Target, a bacterial BrnT family toxin: MKFEWDTKKEKSNIKKHEVSFEQAAYVFSDAYSLTLFDEEHSEDEDRWILLGKSLNEILLVVVHTFRDKDGIEIVRIISARNATKKEQKIYNERCPL

Starting antibody Fv (numbered sequentially along each chain; residues without a VH or VL label are the target's): VH: QVQLVQSGAEVKKPGASVKVSCKAFGYTFTNHLIHWVRQAPGQGLEWVGWIVPDNGRTNYAQKFQGRVTMTRDTSISTAYMELSRLRSDDTAVYYCARIRFTADIPTGLAYWGQGTMVTVSS VL: DIQMTQSPSSVSASVGDRVTIACRASQSIDDDLNWYQQRPGKAPQLLIYAASTLLSGVPSRFSGSGSGTDFTLTINSLQPEDFATYYCQQDYSSTSTFGGGTKLEIK

All structures and binding effects here are inferred by computation rather than measured.

Candidate 1. What does VH T30S + VL S56M do to affinity for the target?

Result: Predicted affinity is about unchanged, so the starting design remains the parent, the best so far on which each candidate is built. VH position 30 loses its backbone hydrogen bond to R94, while VL M56 rests against E40, which the serine only grazed. The loss and gain may cancel, or both may matter little.

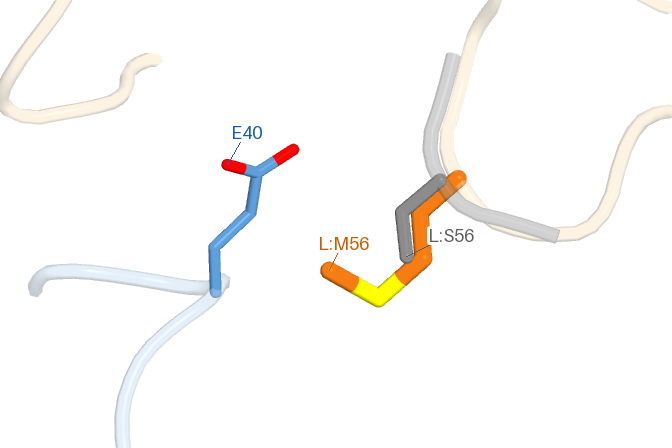
VL S56M beside target E40, with the old side chain gray, the new one orange and the target blue. The close-ups each come from a single predicted structure, whose polar contacts are dashed; the text counts only contacts that most of the models share.

Candidate 2. Does VH R100K + VL S94D make the binder stick better?

Result: No, modelled binding stays roughly where it was, and the parent stands. VH K100 lies against E39 and E40 but lacks the arginine's salt bridge to E40. VL position 94 trades a faint contact with E93 for one with K89.

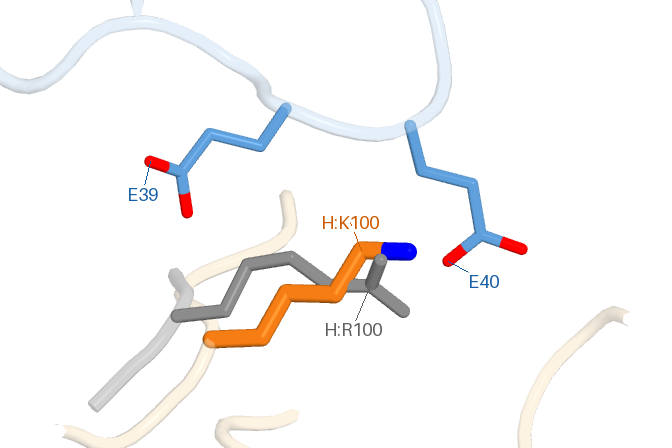
VH R100K with target E39 and E40.

Candidate 3. Is VH I105G + VL S94D beneficial, detrimental or neutral?

Result: Beneficial in the prediction, and this becomes the parent. VH I105 only brushed E87, and the glycine brushes R81 and E87; VL D94 again skims K89. Hydrogen bonds from VH R57 to C95 and VH D104 to R81 disappear, so the contacts do not explain the gain. Glycine may let CDR-H3 bend more comfortably, but neither swap is tested alone.

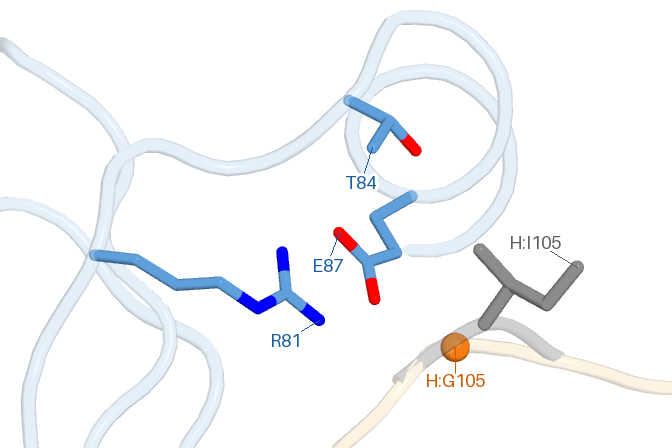
VH I105G with target R81, T84 and E87.

Candidate 4. Is VH L33I + VH F101L better than the parent, worse, or a tie?

Result: Worse, as computed. VH position 33 keeps its contact with E93. The ring of VH F101 spanned L36, E87 and I90, whereas leucine reaches only L36, and VH R100 also loses its packing against E39. The smaller side chain probably underfills a largely nonpolar patch, though either swap could contribute.

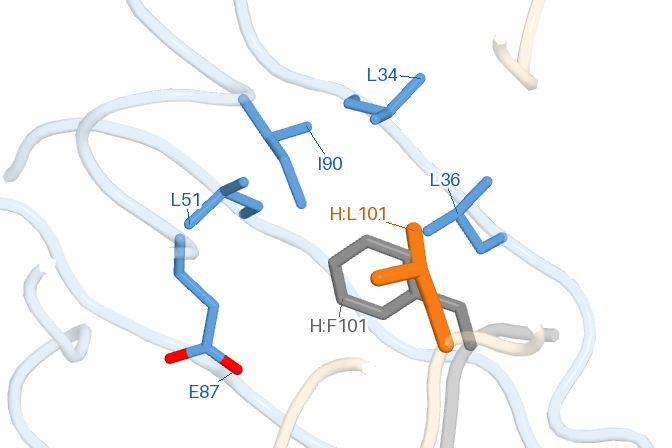
VH F101L with target L36, E87 and I90.

Candidate 5. How does VH R57K affect affinity?

Result: It leaves predicted affinity about the same and is not kept. In this parent the CDR-H2 arginine only skims N92, E93 and P96, and lysine skims E93. With the charge preserved, there seems little to lose.

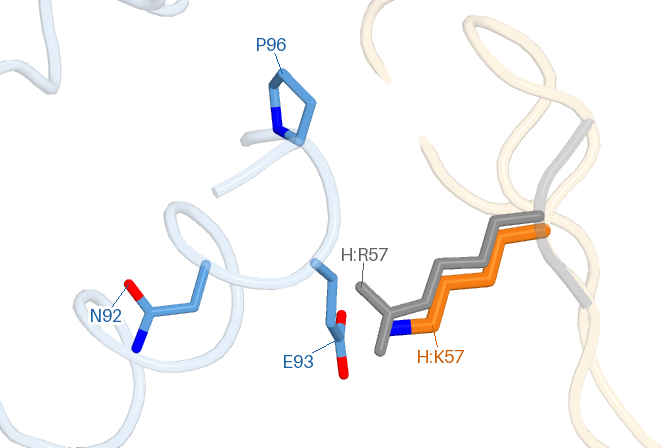
VH R57K with target N92, E93 and P96.

Candidate 6. Does VH G105R + VL S93M tighten the hold on the target?

Result: No, modelled binding gets worse. VH R105 makes only the marginal contacts with R81 and E87 that glycine made. In CDR-L3, VL position 93 loses its backbone hydrogen bond to K89, although VH D104 regains one to R81. The cost could come from the lost bond or from replacing a flexible glycine.

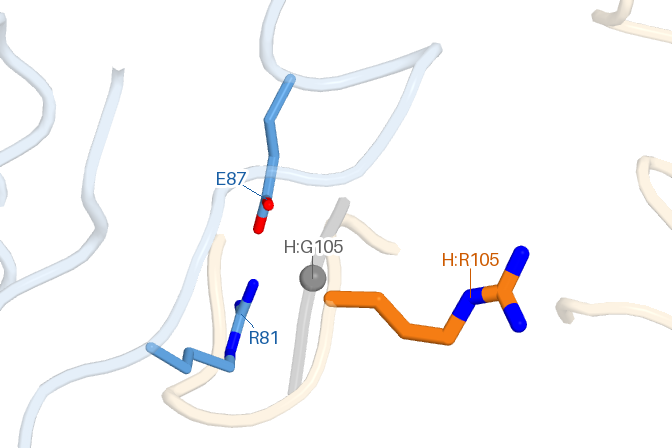
VH G105R with target R81 and E87.

Candidate 7. Which label suits VH R100E + VH D104K: beneficial, detrimental or neutral?

Result: Detrimental to predicted binding. VH position 100 loses its salt bridge to E40 and most of its contact with E39. The VH R98 bridge to E39 and the VH T102 contact with E40 go too, while VH position 104 stays peripheral. Repulsion between the new glutamate and the target's two is a likely cause.

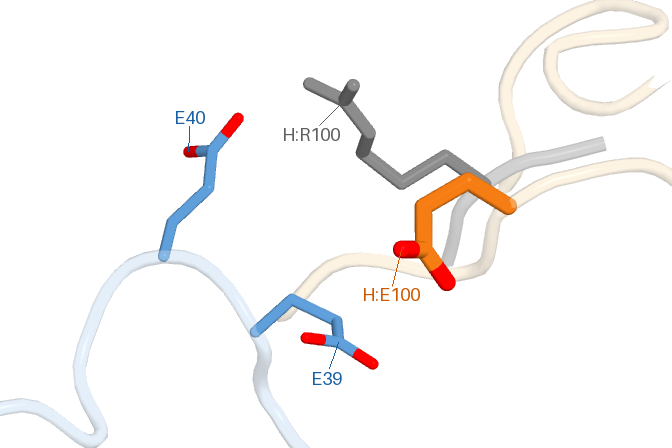
VH R100E with target E39 and E40.

Candidate 8. Better, worse or a tie for VH N31Y + VH H32D?

Result: Worse in the prediction. In CDR-H1, VH Y31 lies against T35 and L36, exchanging the asparagine's hydrogen bond to the T35 backbone for a backbone bond to R94. VH D32 hardly reaches L36, where the histidine sat snugly. A short, charged side chain probably suits that leucine poorly, though the two effects are not separated.

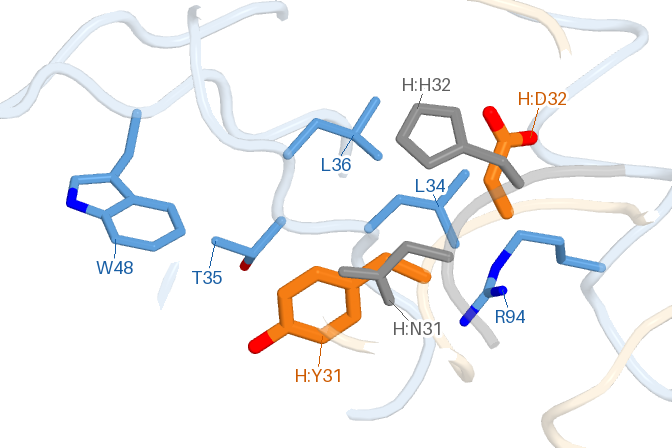
VH N31Y + VH H32D with target T35, L36 and R94.

Candidate 9. What happens to affinity with VH H32W + VH R98S?

Result: Predicted affinity falls. Tryptophan preserves the contact with L36, but serine cannot replace the VH R98 salt bridge to E39. VH R100 and VH T102 also lose packing against E39 and E40 respectively, suggesting a looser grip on this acidic loop.

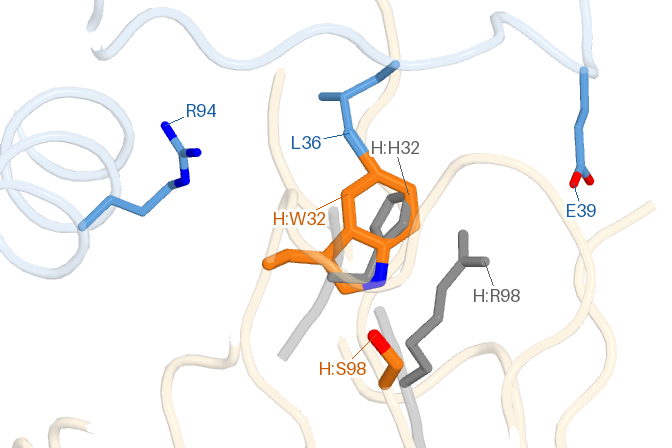
VH H32W + VH R98S with target L36, E39 and R94.

Candidate 10. Does VH G105A + VH P106N improve binding?

Result: No, binding is predicted to be far worse. In the parent, VH P106 nestles against K86, E87 and I90 on a target helix. The variant cannot be placed reliably on the target, so its contacts are unknown. Flexible glycine followed by rigid proline may set a turn that the replacements disturb.

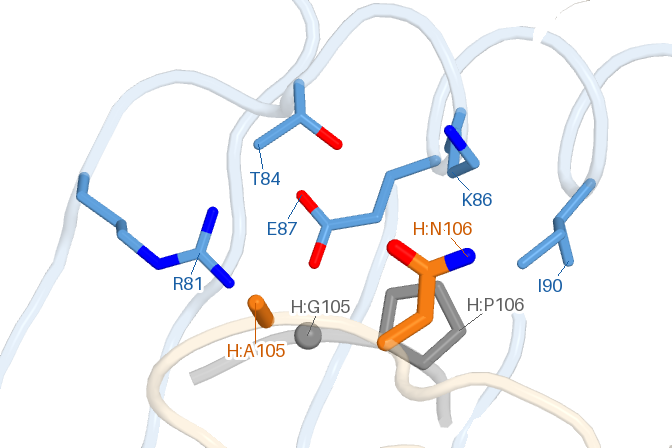
VH G105A + VH P106N with target R81, K86, E87 and I90.

Candidate 11. Would you call VH P106H beneficial, detrimental or neutral?

Result: Strongly detrimental, as modelled, again with no trustworthy arrangement of the complex. VH G105 is intact, so replacing the proline is enough to cause a large loss. Its compact ring plausibly both shapes the loop and fits the helix in a way histidine cannot.

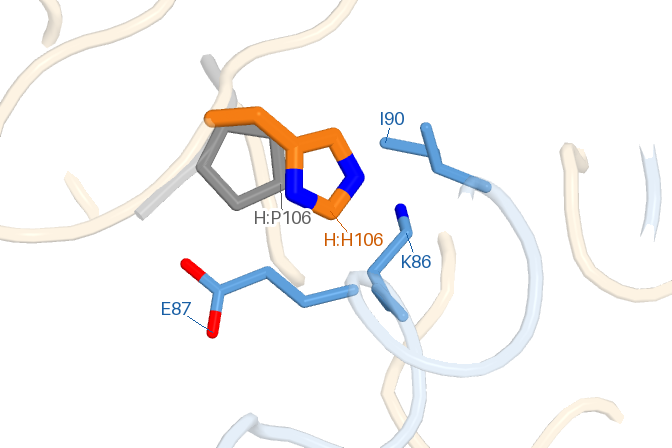
VH P106H with target K86, E87 and I90.

Candidate 12. Does VH N31D + VH D104K come out better, worse or tied?

Result: Better in the prediction, and both swaps pass into the parent. VH D31 keeps L36, gives up L34 and the hydrogen bond to T35, and bonds through its backbone to R94. VH position 104 shifts from grazing H41 and R81 to grazing R81 and E87. An acid near R94 and a base near E87 may improve the charge match, but neither can be credited alone.

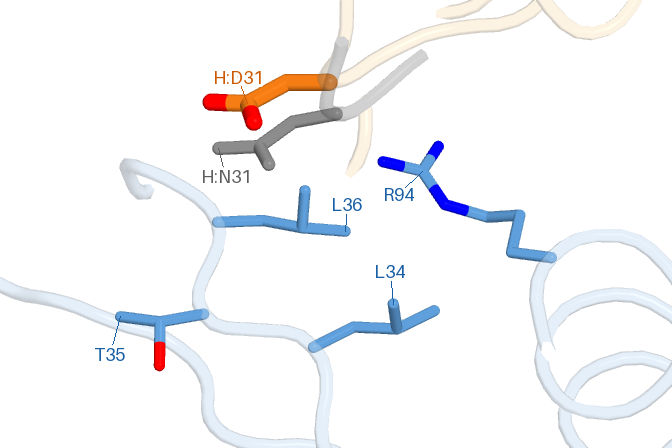
VH N31D with target L34, T35, L36 and R94.

Candidate 13. What does VH A103G + VH G105I do to affinity?

Result: It lowers predicted affinity sharply. VH A103 made a backbone hydrogen bond to R81, but the new complex is too uncertain to show what survives. Moving the glycine two places and restoring a branched side chain may distort CDR-H3.

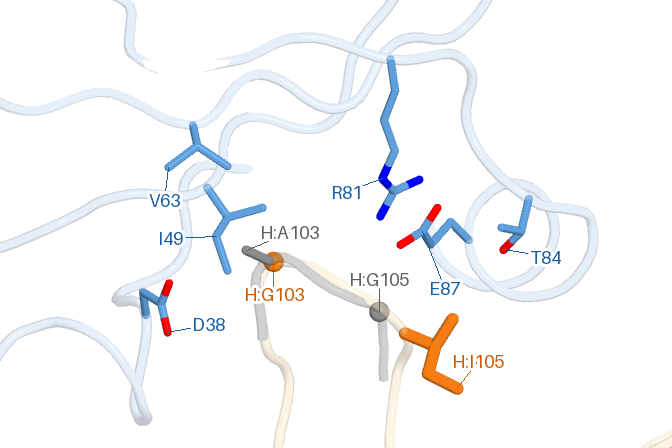
VH A103G + VH G105I with target I49, R81 and E87.

Candidate 14. Does VH R100S help the binder stick?

Result: No, it worsens computed binding. Arginine lay along E39 and E40 and formed a salt bridge with E40; serine offers only a hydrogen bond to E39. Together with lysine's earlier tie, this single swap suggests that length and positive charge matter here.

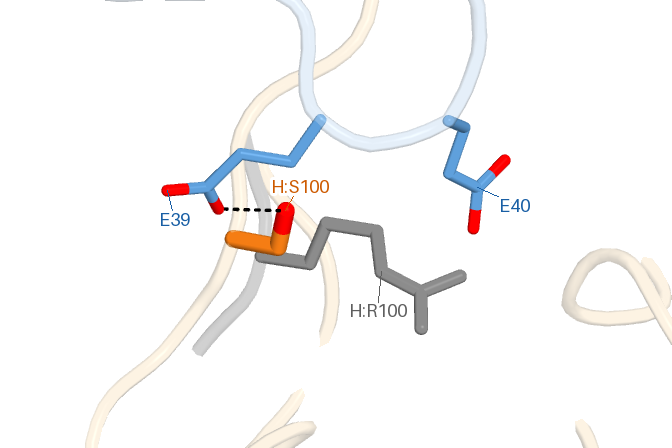
VH R100S with target E39 and E40.

Candidate 15. Beneficial, detrimental or neutral: which is VH N55S?

Result: Neutral by prediction, so the parent stays. The CDR-H2 asparagine only brushed E93 and R94, and serine has no lasting contact. Elsewhere, VH F101 gains a backbone hydrogen bond with E39 while VH R57 loses its bond to N92, perhaps an even trade.

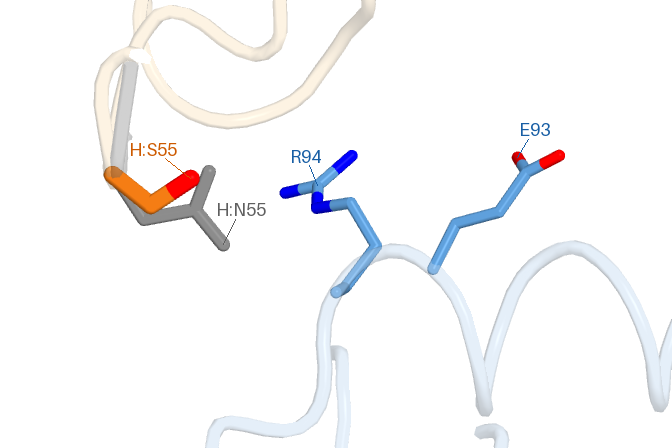
VH N55S with target E93 and R94.

Candidate 16. How would you tag VH R57K + VH F101Y: better, worse or tie?

Result: A predicted tie, and neither swap is kept. VH K57 loses the arginine's hydrogen bonds to the N92 and E93 backbone. VH Y101 retains L36, I49 and I90 and adds a hydrogen bond to E87. The patch appears to accept either aromatic ring, though a gain could be masking a loss.

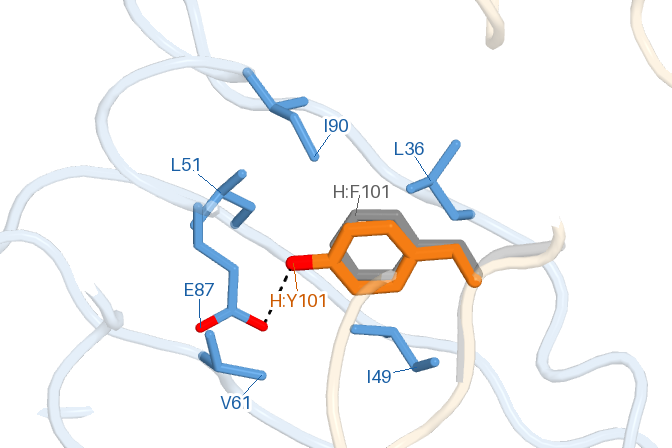
VH F101Y with target L36, I49, E87 and I90.

Candidate 17. How does affinity respond to VH W50Y + VH G105H?

Result: It is predicted to drop. VH Y50 scarcely reaches E93, which the larger tryptophan pressed against. VH H105 gains contact with K86, and backbone hydrogen bonds appear elsewhere. These additions apparently cannot repay the loss of the tryptophan, the glycine or both.

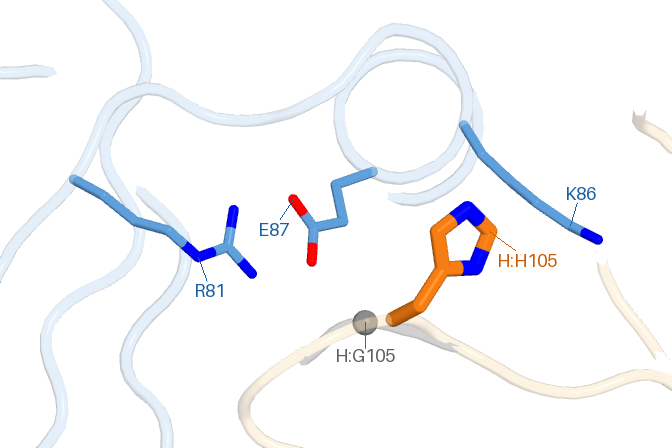
VH G105H with target R81, K86 and E87.

Candidate 18. Does VH L33D make the binder hold on better?

Result: Yes, modelled binding improves, and the swap is kept. The CDR-H1 leucine simply rested against R94, whereas aspartate forms a salt bridge with it. That pairing seems to outweigh both the nearby negative charge of E93 and the loss of the VH T30 backbone bond to R94. A close approach between VL D94 and E93, both acidic, also disappears.

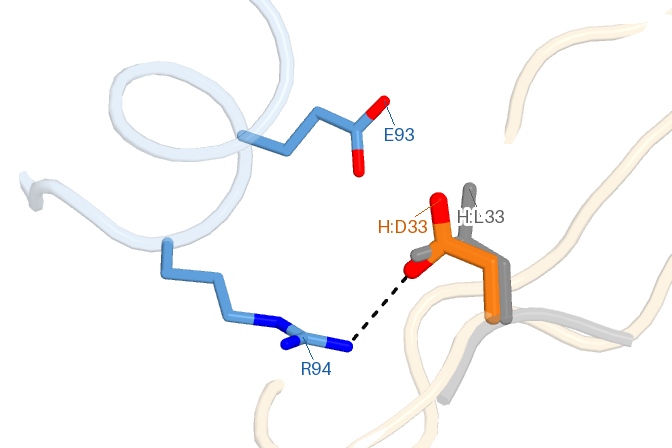
VH L33D with target E93 and R94.

Candidate 18 is the best overall and is predicted to bind far better than the start. It carries VH N31D + VH L33D + VH D104K + VH I105G + VL S94D.

Final design: VH: QVQLVQSGAEVKKPGASVKVSCKAFGYTFTDHDIHWVRQAPGQGLEWVGWIVPDNGRTNYAQKFQGRVTMTRDTSISTAYMELSRLRSDDTAVYYCARIRFTAKGPTGLAYWGQGTMVTVSS VL: DIQMTQSPSSVSASVGDRVTIACRASQSIDDDLNWYQQRPGKAPQLLIYAASTLLSGVPSRFSGSGSGTDFTLTINSLQPEDFATYYCQQDYSDTSTFGGGTKLEIK

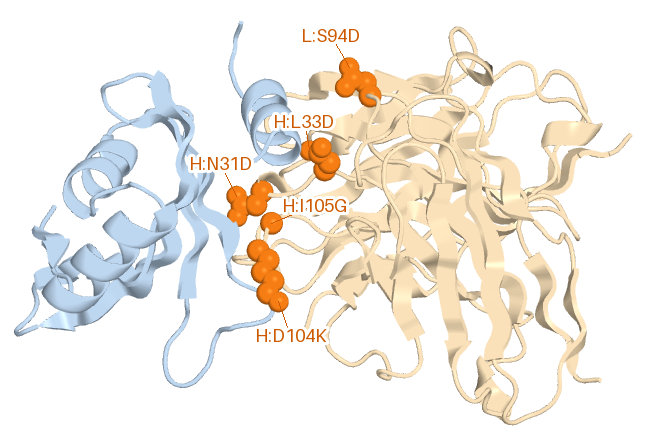
The whole final complex, with the target pale blue, the binder pale orange and side chains that differ from the start as orange spheres.

The predictions favor a binder that matches this target's charges patch by patch. The acidic E39 and E40 loop calls for long, positive side chains at VH 98 and VH 100, supported by VH T102 and VH Y111. Basic residues call for acids: VH D33 pairs with R94, while VL D32 and VL D91 pair with K86.

They also favor an aromatic ring at VH 101 against L36, I49 and I90, with VH H32 against L36 and VH W50 against E93. Proline at VH 106 fits the helix, and glycine appears to be the preferred residue before it, although that evidence comes only from paired swaps. VH 55 and VH 57 tolerate conservative changes.

The changes to avoid, on these predictions, are short or acidic side chains facing E39 and E40, smaller ones against L36, and above all disturbance of the CDR-H3 stretch holding VH A103, VH G105 and VH P106.